# Side-chain swaps in a nanobody against a DUF6894 protein

The target is a DUF6894 domain-containing protein from Microvirga.

Target sequence: MRCFFYLVNDQETILDDTGVEVADLETATVQARKAIAELRQDDEDALENWSGWRLDIVCPEGSLLHSLNLVATLH

Starting nanobody, numbered sequentially along the chain: EVQLVESGGGLVQPGGSLRLSCTTSTSGSFVYRGGWYRQAPGKQRELVASISIGGKAEYADSMKGRFTISRDNARNTVFLEMNNLTTEDTAVYYCNARLLSLTSGVHSYWGQGTQVTVSS

The two are predicted to dock like this:
């Protein structure tokens, strides 16, 4: 299945329309968590910088499949 | 592939202003932090300013009050406005972009540099 990842807060949405082919939503979620964990290691102020942001996993038809809070995921 | 294109440098008189821009071309990644660094002849590269995706800016102490960093996430562009320039600001200015790829993780990229010369 193809999934898209959007970075979203109260004021803006940042789209990457490239997407990723994954076996299922669980796999997409695992990949997203792994990438976010790497961001935590690189950005020492990540909890402050990403406050109020989420990562939305979206299907090709535009439906929200899952949403990850970046601060909760980074802790 | 990732490409950083810097522009806006040049020759300016003391007291003048310049606006640098850095546009990042990428697919499958988000620029989560952009920054400007500079290197004067005979000196080490130093941070000028950086800005997070959420818009939080950090400045080196010597640049506070004269320089402003900003971003346009829709265009993947980071700007540095430099005001009240002095000859001590003469340097090559480098763009840095830190990217998050949801397939390969965190990566950092540098531009080729743009010359800023402050001279009478």
């Amino acid at each position: 299945m193809r999934c898209f990842f959007y970075l979203v807060n109260d004021q803006e949405t940042i789209l990457d329309d490239t997407g990723v082919e994954v076996a299922d939503l669980e796999t997409a979620t695992v990949q997203a968590r792994k990438a976010i964990a790497e961001l935590r290691q690189d950005d020492e102020d990540a909890l402050e910088n990403w406050s109020g942001w989420r990562l939305d996993i979206v299907c090709p038809e535009g439906s929200l499949l899952h949403s990850l809070n970046l601060v909760a995921t980074l802790h | 592939e990732v490409q950083l294109v810097e522009s806006g440098g040049g020759l300016v008189q003391p007291g003048g202003s310049l606006r640098l821009s850095c546009t990042t071309s990428t697919s499958g990644s988000f620029v989560y932090r952009g920054g400007w660094y500079r290197q004067a002849p005979g000196k080490q590269r130093e941070l000028v300013a950086s800005i997070s995706i959420g818009g939080k800016a950090e400045y080196a102490d010597s640049m506070k009050g004269r320089f402003t960093i900003s971003r346009d996430n829709a265009r993947n562009t980071v700007f540095l406005e430099m005001n009240n320039l002095t000859t001590e600001d003469t340097a090559v200015y480098y763009c840095n972009a830190r990217l998050l790829s949801l397939t390969s993780g965190v990566h950092s990229y540098w531009g080729q540099g743009t010359q800023v010369t402050v001279s009478s």

All structures and effects on binding are computed predictions, not measurements.

## 1. Tyr32→Arg

Binder Tyr32, in CDR1, rests against target Leu39, Asp43 and Trp50 and hydrogen-bonds to Asp42. Compared with the starting design, the initial incumbent, the arginine variant is predicted to bind worse. No reliable pose emerges. Arginine might complement the nearby acids, but apparently suits the leucine and tryptophan surface poorly.

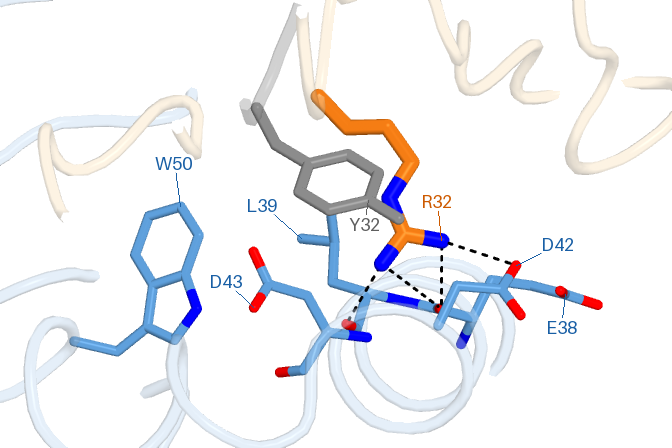
Tyr32→Arg, with the old side chain gray, the new one orange, and target residues including Leu39, Asp42, Asp43 and Trp50 blue. Only one of the repeated predictions is pictured each time, with dashes for its possible hydrogen bonds; only those that persist from model to model count as bonds in the text.

## 2. Ser52→Thr and Leu102→Val

Binder Ser52 (CDR2) touches target Asn49, while Leu102 (CDR3) meets target Phe5 and Leu55. With both swaps in place, the binder is predicted to outbind the incumbent and replaces it.

Thr52 keeps its contact, and Val102 retains only Phe5. Binder Phe30 gains target Tyr6, and binder Arg33 forms a salt bridge with target Asp43. The β-branched side chains may seat the loops better, though neither can be credited alone.

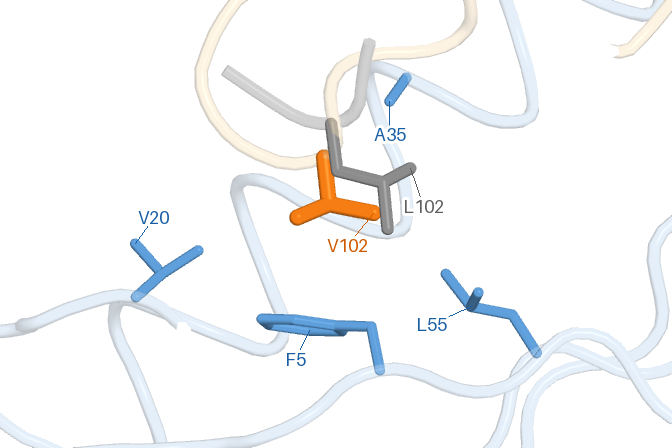
Leu102→Val beside target Phe5, Val20, Ala35 and Leu55.

## 3. Phe30→Tyr, Tyr32→Asp and Gly54→Ser

Binder Phe30 lies against target Phe5, Tyr6, Leu7, Ile14 and Asp16. Tyr32 contacts target Leu39, Asp42 and Trp50, and Gly54 grazes target Glu12 and Trp53. The takeaway is that predicted binding improves, and all three swaps carry forward.

Tyr30 hydrogen-bonds to the Phe5 backbone while covering Leu7 and Ile14. Asp32 keeps Leu39 and hydrogen-bonds to Trp50, and Ser54 reaches target Asn49. The new bonds may outweigh both the like charge of nearby target Asp43 and binder Arg98's lost salt bridge to Asp42.

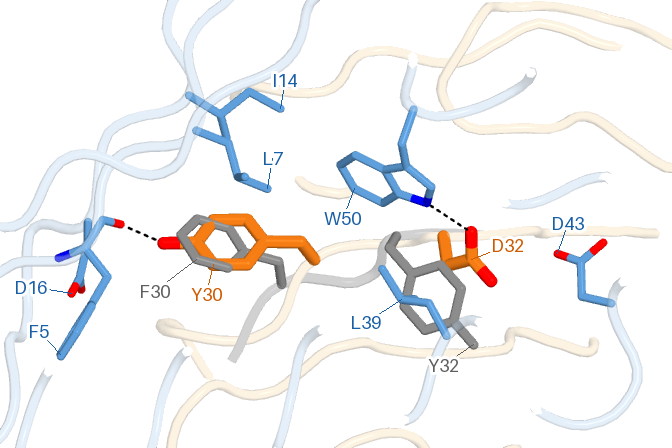
Phe30→Tyr and Tyr32→Asp among target Phe5, Leu7, Ile14, Leu39, Asp43 and Trp50.

## 4. Leu100→Tyr

Binder Leu100, in CDR3, sits on Ala35 and Leu39 of a target helix. The variant's predicted affinity sinks far below the incumbent's. It cannot be placed with confidence, possibly because this nonpolar patch accommodates a hydroxyl-bearing ring poorly.

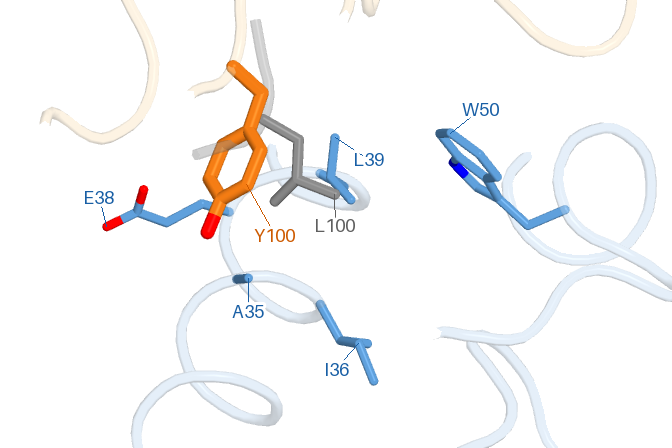
Leu100→Tyr near target Ala35, Ile36 and Leu39.

## 5. Val102→Ser

Binder Val102 leans on Phe5 in a target strand. Against the incumbent, the prediction for serine is far worse. No dependable pose results, but a small polar side chain would plausibly forfeit hydrophobic contact with the ring.

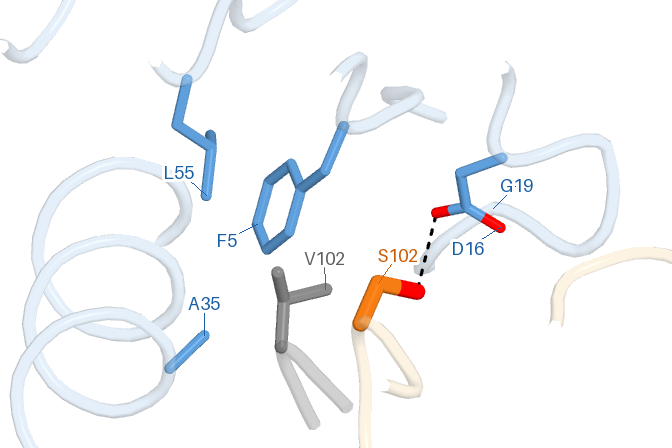
Val102→Ser near target Phe5, Ala35 and Leu55.

## 6. Ile53→Leu and Val102→Ala

Binder Ile53 nestles against target Asn49, Trp50 and Trp53, and Val102 against target Phe5. With these swaps, the binder is expected to underperform the incumbent by a wide margin. Its placement is uncertain. Altered branching beside the tryptophans, lost bulk beside Phe5, or both could be responsible.

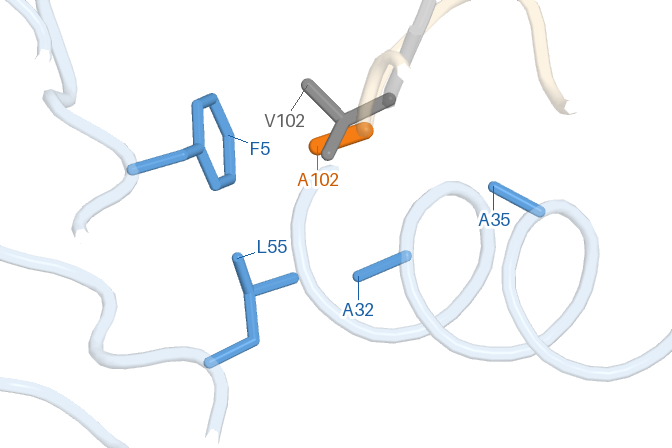
Val102→Ala beside target Phe5, Ala32, Ala35 and Leu55.

## 7. Ser27→Ile, Tyr30→Phe and Ser101→Ala

Binder Ser27 hydrogen-bonds to target Thr18 and Tyr30 to the target's Phe5 backbone, while Ser101 skims target Ala35. The upshot is that modelled binding deteriorates relative to the incumbent.

Ile27 and Phe30 touch those same partners without hydrogen bonds, and Ala101 remains peripheral. The loss suggests that at least one of the two bonding hydroxyls matters.

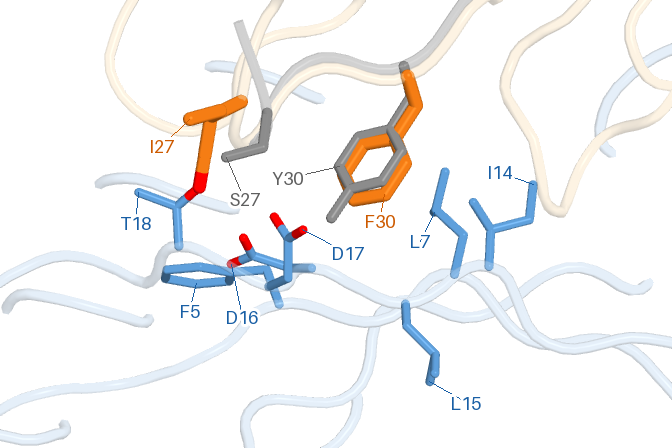
Tyr30→Phe and Ser27→Ile with target Phe5, Leu7, Ile14 and Thr18.

## 8. Leu100→Ala

This swap shortens the binder side chain covering target Ala35 and Leu39. Computed affinity falls far below the incumbent's. There is no trustworthy pose, but a methyl group is probably too short to cover the helix. Together with the tyrosine result, this suggests a need for nonpolar bulk.

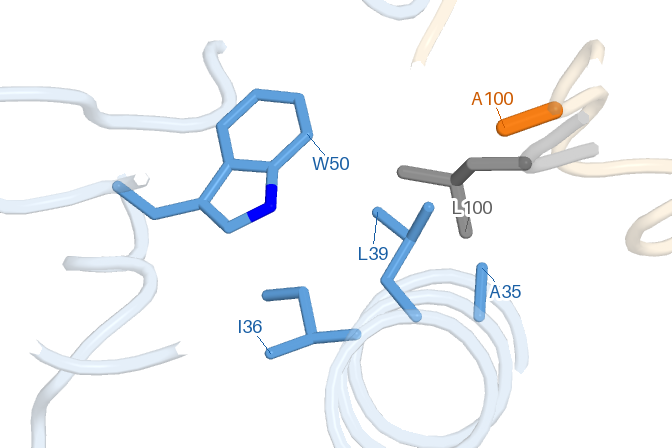
Leu100→Ala facing target Ala35, Ile36, Leu39 and Trp50.

## 9. Lys56→Leu and Val106→Gly

Binder Lys56 has no stable partner, whereas Val106 lies on target Glu38 and Leu39 and bonds to Glu38 through its own backbone. Relative to the incumbent, predicted binding is much worse.

Leu56 is also unengaged. Gly106 keeps the hydrogen bond but loses the packing, and binder Arg98 loses its bond to the target's Gln41 backbone. A looser CDR3 is a plausible cause, although the glycine is not tested alone.

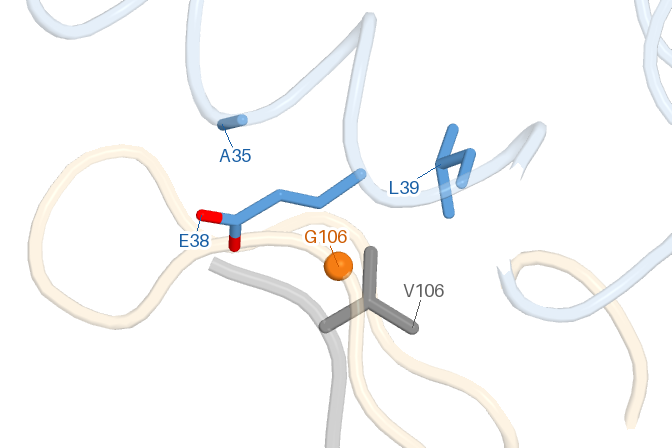
Val106→Gly beside target Ala35, Glu38 and Leu39.

## 10. Ser27→Pro, Asp32→Gln and Lys56→Arg

Binder Ser27 bonds to target Thr18, Asp32 bonds to target Trp50 close to Asp43, and Lys56 lacks a steady contact. With all three swaps, the binder is predicted to fall well short of the incumbent.

Gln32 bonds to Asp43 instead of Trp50, Arg56 forms a salt bridge with target Glu48, and Pro27 merely touches Thr18. Binder Arg33 loses its bridge to Asp43, and binder Arg98 trades bonds to the target's Glu38 and Leu39 backbone for a bridge to Asp42. Relieving the charge repulsion apparently does not repay these losses.

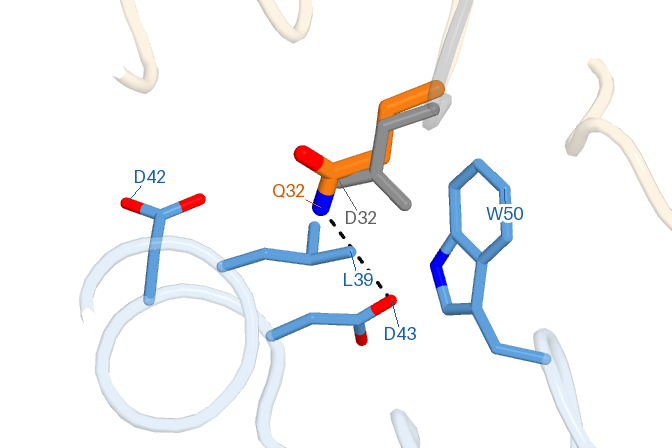
Asp32→Gln among target Leu39, Asp42, Asp43 and Trp50.

## 11. Tyr30→Phe, Asp32→Tyr and Val102→Phe

Binder Tyr30 and Asp32 hydrogen-bond to target Phe5 and Trp50 respectively, and Val102 touches Phe5. The net result is that expected binding weakens against the incumbent.

Phe102 spreads across target Phe5, Leu7, Ala32, Ile36 and Leu55, Phe30 broadens its packing, and Tyr32 bonds to target Asp42. Both earlier hydrogen bonds disappear, however, and may be worth more than the added hydrophobic contact.

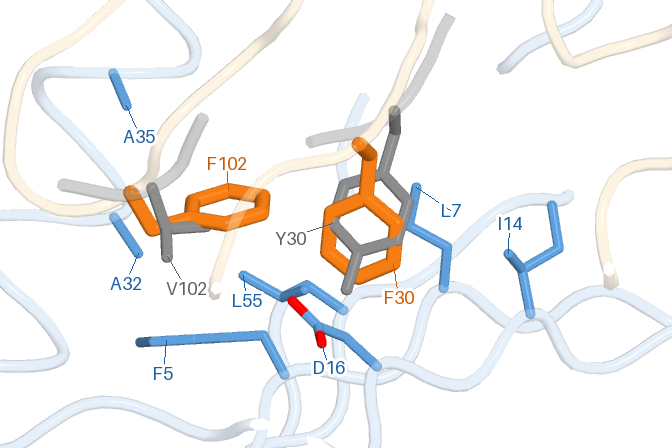
Val102→Phe and Tyr30→Phe with target Phe5, Leu7, Ile14, Ala32 and Leu55.

## 12. Leu100→Phe and Ser104→Glu

Binder Leu100 covers target Ala35 and Leu39, while Ser104 only brushes target Glu38. The variant's predicted affinity stays about level with that of the incumbent, which is retained.

Phe100 additionally reaches target Ile36, Glu104 finds no lasting partner, and binder Arg98 loses some of its hold. Tolerance of phenylalanine suggests that tyrosine's difficulty here lies in its hydroxyl.

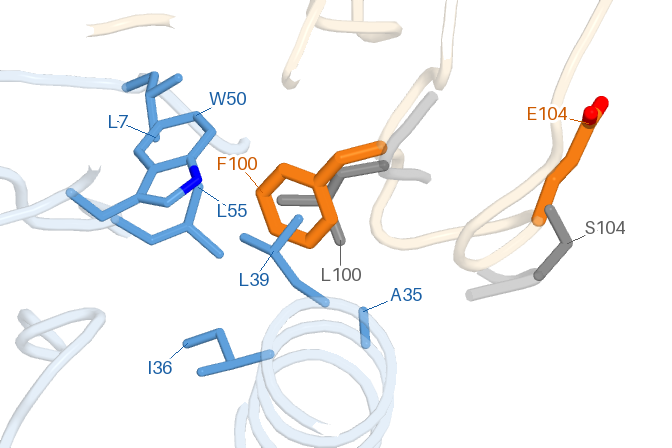
Leu100→Phe and Ser104→Glu with target Ala35, Ile36 and Leu39.

## 13. Tyr30→Leu and Val106→Thr

Binder Tyr30 bonds to the target's Phe5 backbone and covers Leu7 and Ile14, while Val106 rests on target Glu38 and Leu39. With this pair in place, the binder is predicted to trail the incumbent badly. The pose is unresolved. Leucine lacks both ring and hydroxyl, and threonine adds polarity at a packing position, so either could contribute.

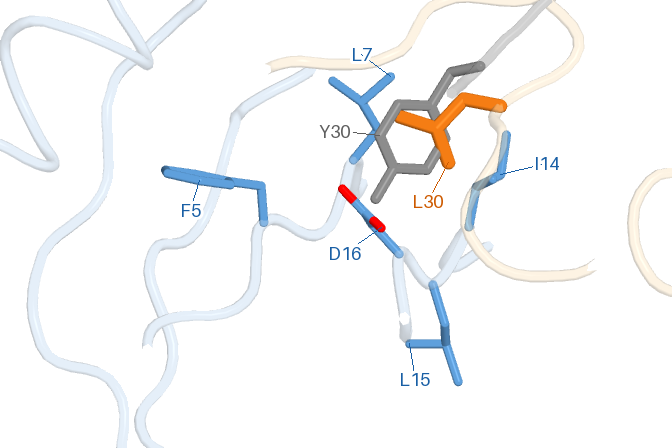
Tyr30→Leu near target Phe5, Leu7 and Ile14.

## 14. Thr103→Arg

Binder Thr103, in CDR3, touches Val20 on a target strand. The takeaway for this swap is that predicted binding improves greatly, making the variant the incumbent.

Arg103 hydrogen-bonds to the backbone of target Gly19, and binder Ser27 gains backbone-mediated bonds with target Thr18. Arginine's reach may secure this target loop well enough to offset the like charge of nearby target Arg2.

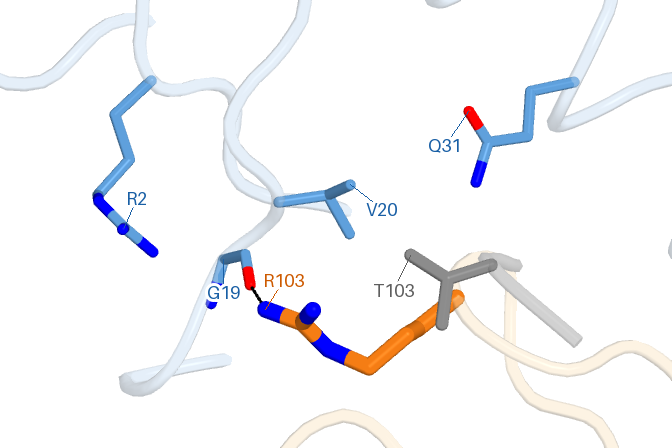
Thr103→Arg beside target Arg2, Gly19, Val20 and Gln31.

## 15. Asp32→Tyr and Val102→Ile

Binder Asp32 bonds to target Trp50. Val102 now touches target Phe5, Gln31 and Ala32, with its backbone bonded to Gln31. Against the new incumbent, computed binding is far worse.

Tyr32 bonds to target Asp42 instead, and Ile102 exchanges Gln31 for target Leu55. Binder Ser27 also loses bonds to target Asp17 and Thr18, suggesting that one or both larger side chains shift the binder's seating.

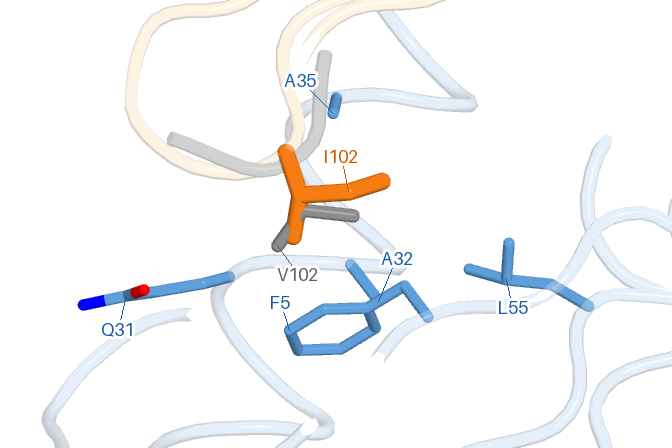
Val102→Ile among target Phe5, Gln31, Ala32 and Leu55.

## 16. Arg98→Ile and Gly105→Phe

Binder Arg98 bonds to the backbone of target Glu38, Leu39 and Gln41 and forms a salt bridge with Asp43. Gly105 scarcely meets target Ala35 and Glu38. The variant's modelled affinity drops far below the incumbent's.

Ile98 only touches target Asp42, and Phe105 stays marginal. Losing arginine's polar network at the helix end is the likelier cause, though the swaps are not separated.

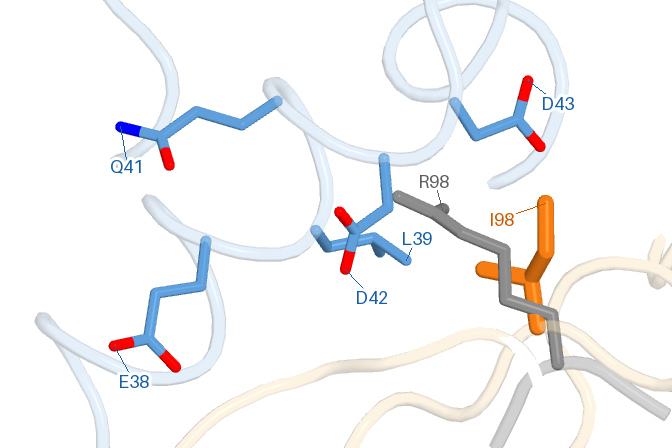
Arg98→Ile near target Glu38, Leu39, Gln41, Asp42 and Asp43.

## The resulting design and the target's preferences

Variant 14 is the best overall and is predicted to bind far better than the start. It carries Phe30→Tyr, Tyr32→Asp, Ser52→Thr, Gly54→Ser, Leu102→Val and Thr103→Arg.

Final sequence: EVQLVESGGGLVQPGGSLRLSCTTSTSGSYVDRGGWYRQAPGKQRELVASITISGKAEYADSMKGRFTISRDNARNTVFLEMNNLTTEDTAVYYCNARLLSVRSGVHSYWGQGTQVTVSS

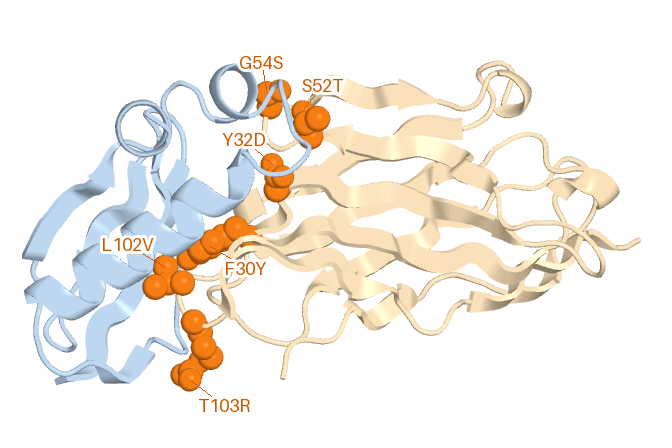
The final complex, with the target pale blue, the binder pale orange and the changed side chains as orange spheres.

The predictions favor fitted hydrophobic side chains in CDR3: leucine or phenylalanine at 100 and valine at 106 against the target helix, and valine at 102 against target Phe5. In CDR2, Ile53 covers target Trp50 and Trp53, flanked by Thr52 and Ser54 on target Asn49.

Around these, they favor side chains that hydrogen-bond to the target backbone, namely binder Ser27, Tyr30, Arg98 and Arg103, along with Asp32 bonding to target Trp50. Of this polar set, only Arg103 has a gain traced to a single swap.

They disfavor alanine or tyrosine at 100, serine at 102 and arginine at 32, as well as combinations that give up these hydrogen bonds for extra packing or new salt bridges.